The target is a Sel1 repeat family protein from Erythrobacteraceae, or possibly one domain of it. The site is a mostly helical surface with an adjoining loop, and the binder is a 121-residue nanobody.

Target sequence: MAAEGGLDKARTNLANMLMQGEGGPQDLAGARRWSKLALDNGDRTAAMSYIVATLTDSSADQREKQEALAILKLEVRNGNPRALALLQRLKGDG

Starting nanobody: EVQLVESGGGLVQPGGSLRLSCAASGFTFNDYLTIGWVRRAPGKGEELVAYLDVLLGFTDYADSVKGRFTISADISKNTAYLQMNSLRVEDTAVYYCAKLNFFNPDEYHHWGQGTLVTVSS

Folding the sequences together gives this model.
Amino acid sequence: MAAEGGLDKARTNLANMLMQGEGGPQDLAGARRWSKLALDNGDRTAAMSYIVATLTDSSADQREKQEALAILKLEVRNGNPRALALLQRLKGDG
Amino acid sequence: EVQLVESGGGLVQPGGSLRLSCAASGFTFNDYLTIGWVRRAPGKGEELVAYLDVLLGFTDYADSVKGRFTISADISKNTAYLQMNSLRVEDTAVYYCAKLNFFNPDEYHHWGQGTLVTVSS
């Protein structure tokens, strides 16, 4: 099996570049694909990238959005303050 | 090619203020930017002193600078800033602007060349 550590960082970096439009046009669908692959291979640092690339992209399907919401809630439960900030923005200012 | 260019460093007395700027080229700031300021002082390693997630409006600061430093960005000018107030001798360092991994500020993606801040009587 290939060494996953270096490949996971490359996937996360690529997702970050696609989300930010570095080196080309912004590509949220690509960002979500690469961040999901990194996350599925154990790179937990890709979680926030996947969540944002999915929940801020109207073209993401409902299954993807439900998965991203579940991961977001888990990150909040685990004490990630940036995840809490995102959840609060999605709920709006009641 | 992504480039970040820091400016605004210099010699200042304790209690003084400086404003650092970070001008970006090779990419355009947008709402998904995560950007920070890292310093390297003599005899110490790197310290992330501040970062900003533009989308979230989220900022965080090292305990050593809280209440004295403020990070900001102007998307329309493709520039980030660090306002440094109430400067102390221990703030003497080379300050680097860094484009960070989105939502993982422990991973620096690109850096500038740095700007020297010297706080001395």

Numbering is sequential along each chain and follows no antibody scheme. One side of the target's site holds N13, N16, M17, M19 and Q20, with E22 in the loop. The rest includes M48, S49, V52 and T56, and a helix bearing P81, R82, A85, L86 and R89. All structures and binding outcomes here are computed predictions rather than measurements. Each round alters the running best, initially the starting nanobody. Changed residues are always the binder's, and the residues they touch are the target's.

Round 1 tries F58Y+L100V. In CDR2, F58 rests against target P81 and R82, while L100 in CDR3 only grazes N16 and Q20. The variant is predicted to associate less readily than the starting design. It has no reliable modelled pose, so contacts cannot explain the loss.

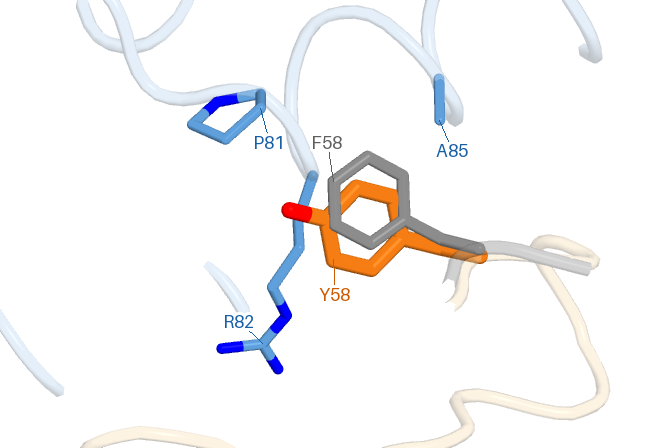
F58Y near target P81, R82 and A85, with the old side chain gray, the new one orange and target residues blue. These views use one predicted model apiece and draw its polar contacts as dashes; a bond that most other predictions lack is treated as absent in the text.

Round 2 tries L55F+E107D. L55 in CDR2 touches target V52 and hydrogen-bonds to R89 through its backbone, and E107 in CDR3 brushes K9 and N13. The pair makes predicted binding weaker. The pose is too uncertain to show which change is responsible.

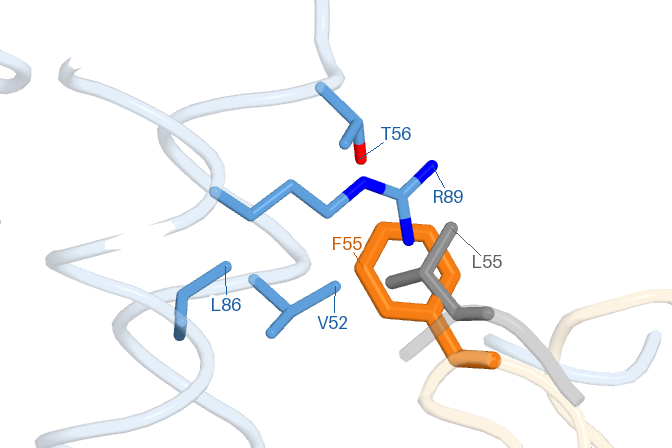
L55F beside target V52, T56, L86 and R89.

Round 3 makes N101L+H109L in CDR3, where N101 lies against target N16 and H109 against N13. This yields a binder expected to grip far more firmly, and it becomes the running best. L101 spans N13, N16 and M17, and L109 meets E22. Binder Y51 gains a hydrogen bond to R82, and the F102 backbone gains one to Q20 as K99 loses its own. Leucine probably suits the methionine and the carbon portions of these polar side chains, though the two changes share the credit.

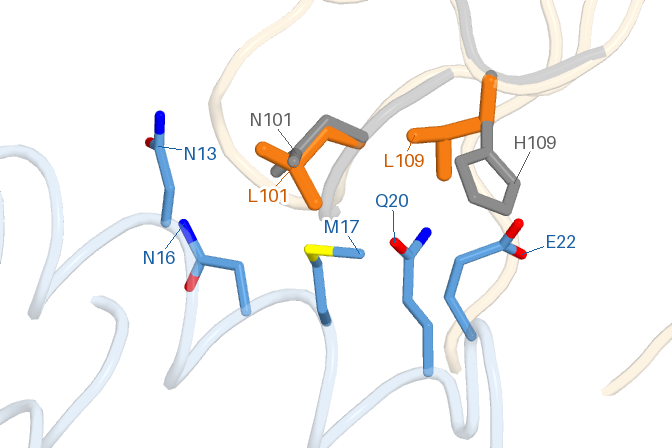
N101L+H109L with target N13, N16, M17, Q20 and E22, the old binder laid onto the new pose.

Round 4 tries Y32F+F103L. Y32 in CDR1 sits among target M19, Q20, L28 and V52 and hydrogen-bonds to T56. F103 in CDR3 covers M48, S49, V52 and R82. The pair improves predicted binding and is carried forward. F32 touches M19, Q20, Q26, L28 and T56 and keeps a backbone bond to Q20, while L103 draws back to M48 and S49. Nonpolar contact with T56 seems an adequate substitute for the hydroxyl's bond, but neither change is tested alone.

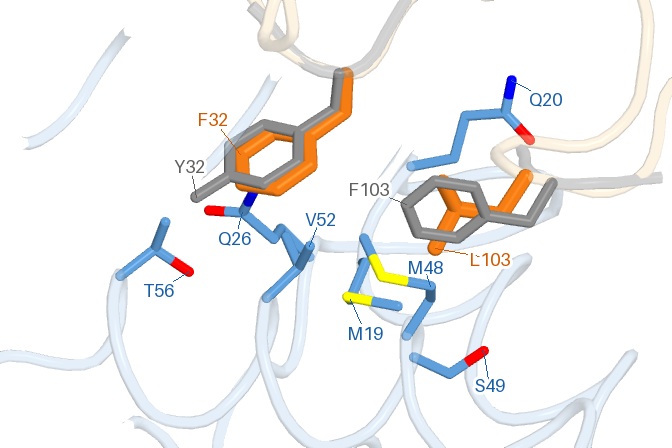
Y32F+F103L among target M19, Q20, Q26, M48, S49, V52 and T56.

Round 5 tries F32Y+F58L+L101N. F32 occupies the patch around target M19, F58 covers P81, R82 and A85, and L101 spans N13, N16 and M17. The variant is modelled as a far weaker binder. Y32 recovers the T56 bond, but L58 leaves P81 and N101 hardly reaches the target. The backbones of binder L100 and F102 also lose their bonds to Q20, suggesting a less securely seated CDR3.

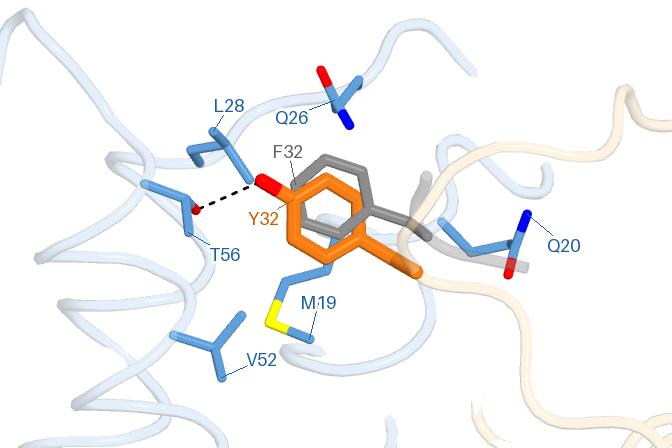
F32Y with target M19, Q20, Q26, L28, V52 and T56.

Round 6 tries D31R+D53E. D31 in CDR1 has no lasting target contact, and D53 in CDR2 forms a salt bridge with R82. This variant is predicted to bind about the same and is not kept. R31 hydrogen-bonds to the T56 backbone, and E53 preserves the bridge, which apparently accommodates a longer acid.

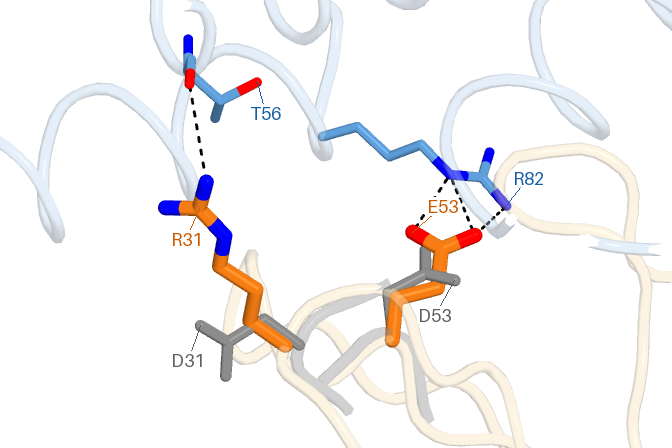
D31R+D53E with target T56 and R82.

Round 7 tries L56F+D106G. L56 in CDR2 touches target R82 and L86, with a backbone bond to R89, while D106 in CDR3 has no steady partner. The variant is expected to associate less readily. F56 adds M48 and V52 but loses the R89 bond, and binder F58 slips off A85. Those losses may matter, or glycine may loosen CDR3.

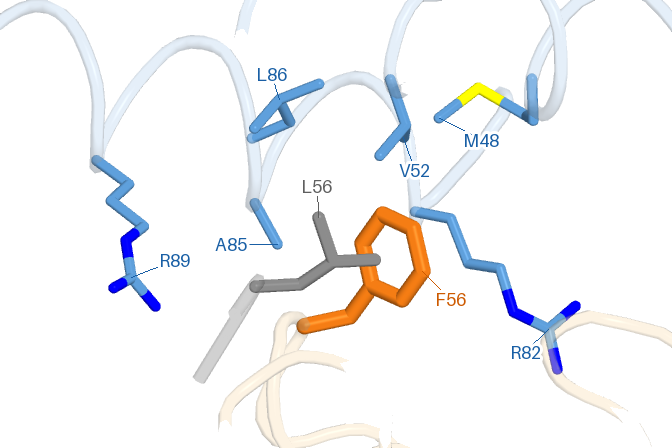
L56F amid target M48, V52, R82, A85, L86 and R89.

Round 8 tries F32S+Y51E+F58M. F32 fills the target's M19 patch, Y51 in CDR2 leans on and hydrogen-bonds to R82, and F58 covers P81, R82 and A85. The changes make computed binding far weaker. No dependable pose emerges, though removing three aromatic rings plausibly strips packing from both sides of the site.

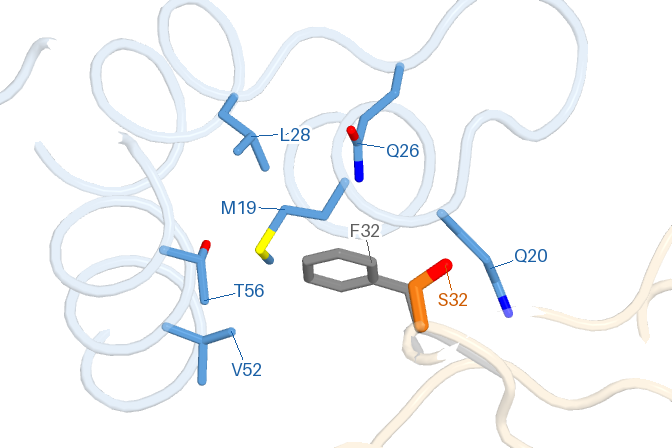
F32S laid onto the earlier design's pose, near target M19, Q20, Q26, L28, V52 and T56.

Round 9 tries L33H+L56V+L109G. L33 in CDR1 skims target Q20, L56 contacts R82, L86 and R89, and L109 rests on E22. The resulting binder is predicted to grip far less firmly. Its placement is uncertain, so lost packing from the shorter side chains is only a guess.

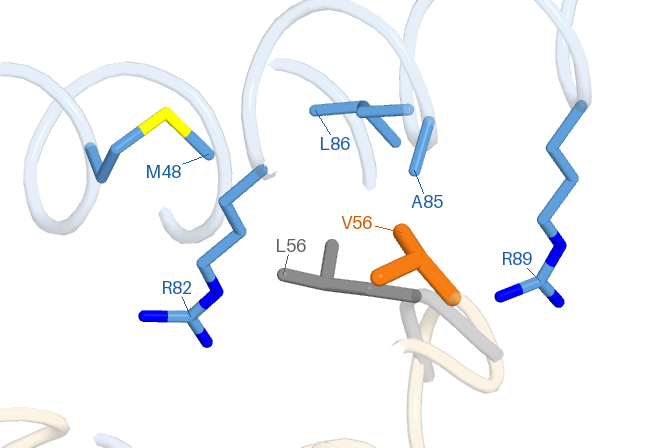
L56V near target M48, R82, A85, L86 and R89.

Round 10 tries L56F+F58L, changing two residues that flank target R82, with L56 also on L86 and F58 on P81 and A85. The pair has essentially no effect on predicted binding, and the running best stands. F56 extends to M48, V52 and A85 but gives up the backbone bond to R89, while L58 keeps only R82. Binder D31 gains a salt bridge to R89. Gains and losses may cancel.

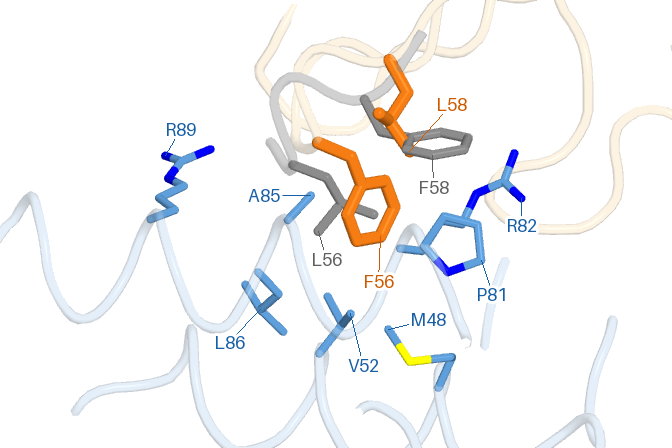
L56F+F58L with target M48, V52, P81, R82, A85, L86 and R89.

Round 11 tries L33Y+Y51R. L33 has only a glancing contact with target Q20, and Y51 hydrogen-bonds to R82. The variant is a far weaker binder in the prediction. Y33 remains marginal, while R51 puts a positive charge close to R82. Repulsion is a likely cause, although the bulkier residue at 33 may contribute.

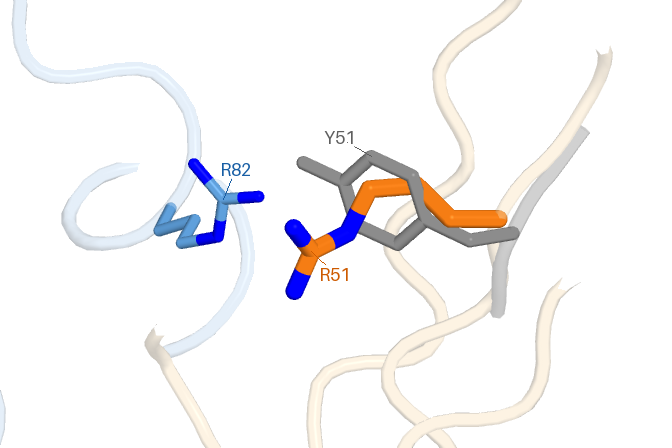
Y51R beside target R82.

Round 12 tries D31R+L55F+L56F. D31 has no steady partner, the backbones of L55 and L56 bond to target R89, and L56 touches R82 and L86. This variant is predicted to bind better and becomes the running best. R31 lies against T56 and bonds to its backbone. F55 covers V52, T56 and L86 while keeping its R89 bond, and F56 covers M48, V52 and R82. Binder N30 gains bonds to the M19 and Q20 backbones. Each change has appeared before in a variant that brought no gain, so context seems to matter, perhaps because the adjacent rings fill this hydrophobic surface together.

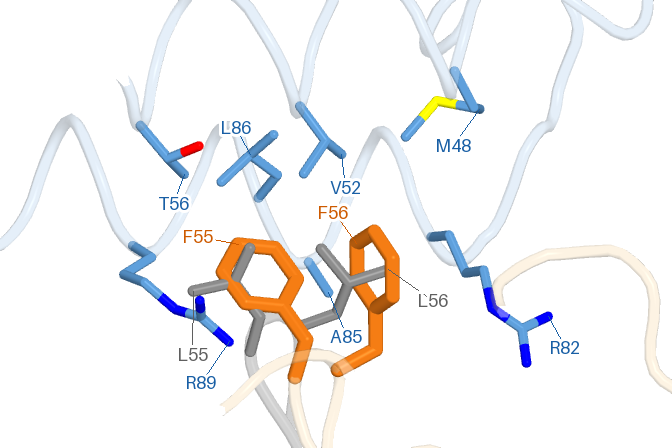
L55F+L56F against target M48, V52, T56, R82, A85, L86 and R89.

Round 13 tries N30D+F56I+H110N. N30 in CDR1 bonds to the target backbone at M19 and Q20, F56 covers M48, V52 and R82, and H110 in CDR3 bonds to E22. The set weakens modelled binding. I56 retains the ring's partners and adds L86, but D30 and N110 both disengage. Aspartate cannot donate hydrogen bonds as the amide does, and asparagine may be too short to reach E22.

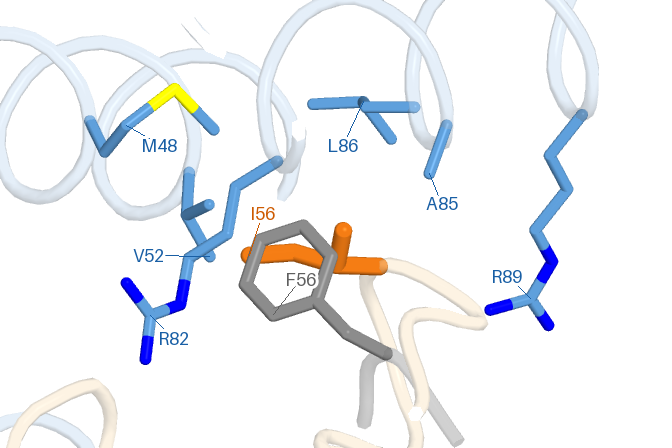
F56I amid target M48, V52, R82, A85, L86 and R89.

Round 14 tries R31P+D53E+L101N. R31 holds target T56, D53 pairs with R82, and L101 spans N13, N16 and M17. The variant is computed to associate far less readily. E53 keeps the bridge, but P31 loses T56 and binder F32 loses its backbone bond to Q20. N101 makes hydrogen bonds to N13, M17 and Q20. These may not repay the lost leucine packing, and proline may distort CDR1.

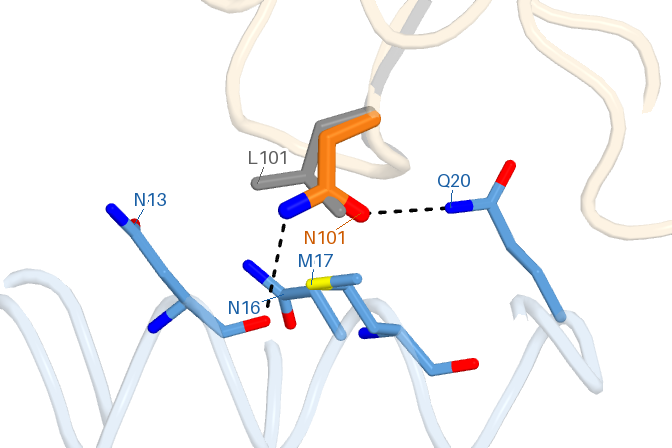
L101N with target N13, N16, M17 and Q20.

Round 15 makes D53F+F55A+F58L in CDR2. D53 bridges to target R82, F55 covers V52, T56 and L86, and F58 covers P81, R82 and A85. Together the changes make predicted binding far weaker. F53 touches V52, A55 loses steady contact, L58 shifts to A85 and L86, and binder N30 lets go of M19 and Q20. Losing both a charge pair and aromatic packing probably unsettles the wider interface.

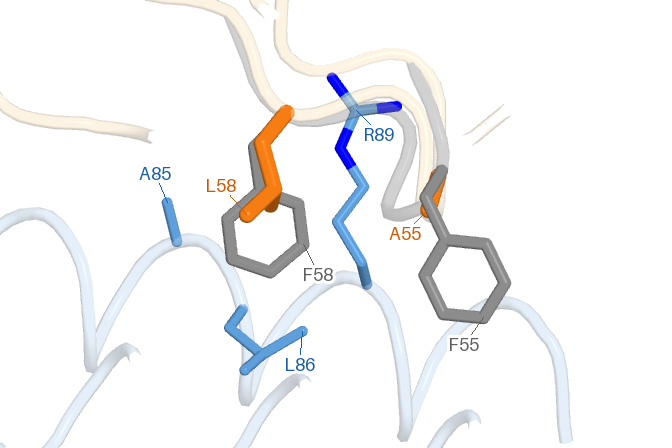
F55A+F58L near target A85, L86 and R89, the old binder laid onto the new pose.

Round 16 tries F56L+L101N+L109H, restoring starting residues. F56 touches target M48, V52 and R82, L101 touches N13, N16 and M17, and L109 touches E22. This yields a binder expected to grip far less firmly. L56 leaves M48 and V52, N101 bonds to N13 but leaves M17, and H109 only brushes N13. Binder R31 also releases T56, and the bridge from D53 to R82 breaks, so the reduced packing appears to have effects beyond the changed positions.

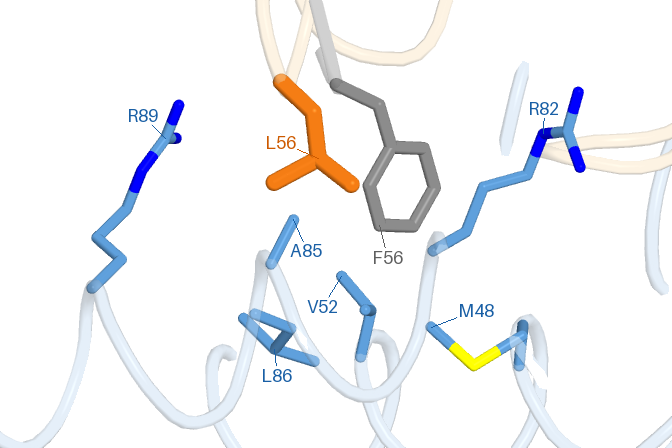
F56L near target M48, V52, R82, A85, L86 and R89.

Round 17 tries R31G+F58M+L100I. R31 holds target T56, F58 covers P81, R82 and A85, and the L100 backbone bonds to Q20. Predicted binding is about unchanged, and the changes are not kept. G31 has no lasting contact, M58 touches only R82, and I100 preserves the backbone bond. The contacts of R31 and the wider reach of F58 therefore look dispensable.

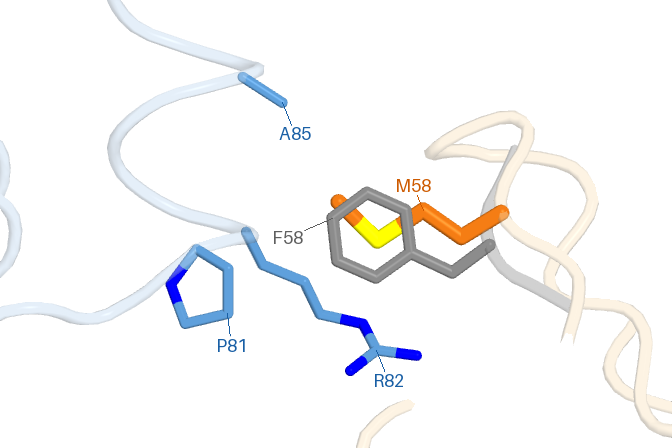
F58M beside target P81, R82 and A85.

Round 18 tries L33I+F102Y. L33 grazes target Q20, while F102 in CDR3 nestles against M19, Q20 and V52, with backbone bonds to N16 and Q20. The variant is predicted to be a far weaker binder. Both positions keep their contacts, and only the bond from binder N30 to the M19 backbone disappears, which hardly explains so large a drop. A buried hydroxyl or altered packing beneath CDR1 is possible.

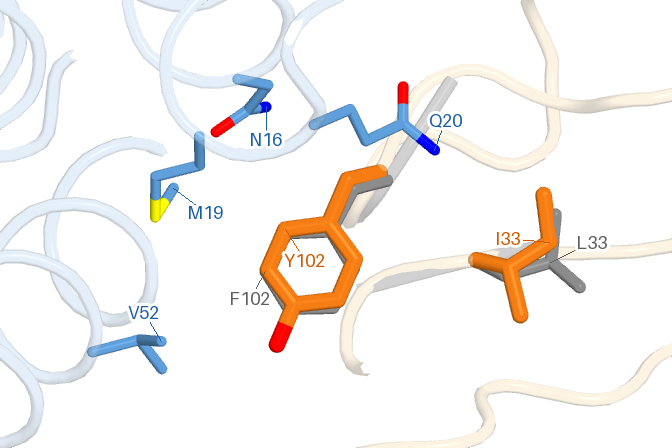
L33I+F102Y with target N16, M19, Q20 and V52.

Round 19 tries F58L+L101N. F58 rests on target P81, R82 and A85, and L101 on N13, N16 and M17. This variant is modelled to bind far worse. L58 keeps only R82, N101 makes just a bond to N13, and the backbones of binder L100 and F102 release Q20. F58L is tolerated in the round 10 pairing, whereas every variant with L101N falls sharply, which points to position 101 without isolating it.

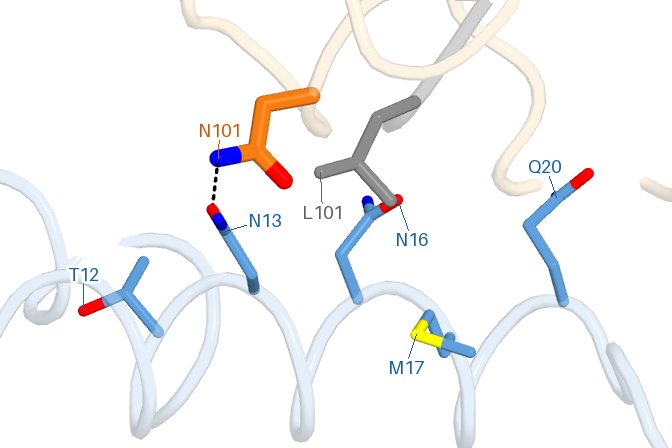
L101N near target T12, N13, N16, M17 and Q20.

The best design overall comes from round 12 and carries D31R+Y32F+L55F+L56F+N101L+F103L+H109L. It is predicted to bind far better than the start, with a confidently modelled interface.

Final sequence: EVQLVESGGGLVQPGGSLRLSCAASGFTFNRFLTIGWVRRAPGKGEELVAYLDVFFGFTDYADSVKGRFTISADISKNTAYLQMNSLRVEDTAVYYCAKLLFLNPDEYLHWGQGTLVTVSS

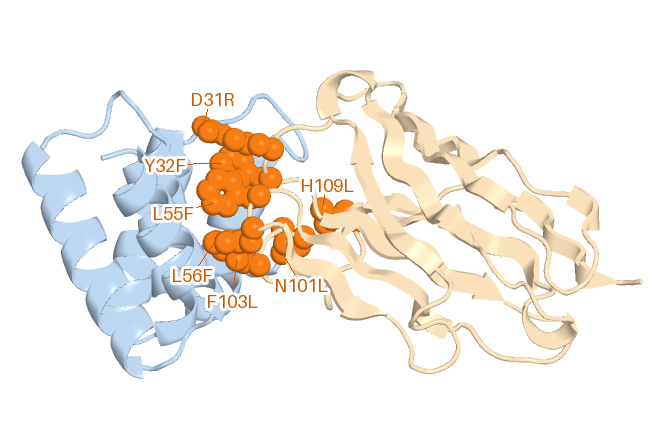
The whole final complex, with the target pale blue, the binder pale orange and side chains that differ from the start shown as orange spheres.

The predictions favor hydrophobic packing from all three CDRs, held in register by a few polar contacts. The best-supported preference is leucine at binder position 101, against target N13, N16 and M17. Phenylalanines at binder 32 and 102 cover M19, Q20 and V52, and a pair at 55 and 56 spreads across M48, V52, T56 and L86. Leucines at 103 and 109 belong to the favored combinations, though their separate contributions are unknown. Among polar contacts, the predictions favor Y51 and an acid at 53 facing target R82, N30 bonding to the M19 and Q20 backbones, and K99 and H110 facing E22. Binder positions 31 and 58 appear more forgiving.

The predictions argue against a positive charge at binder 51, asparagine at 101, small residues at 32 or 55, and losing the acid at 53 or the backbone bonds to target Q20. Changes at binder 33 and tyrosine at 102 also call for caution. All of these preferences are inferred from changes made in combination.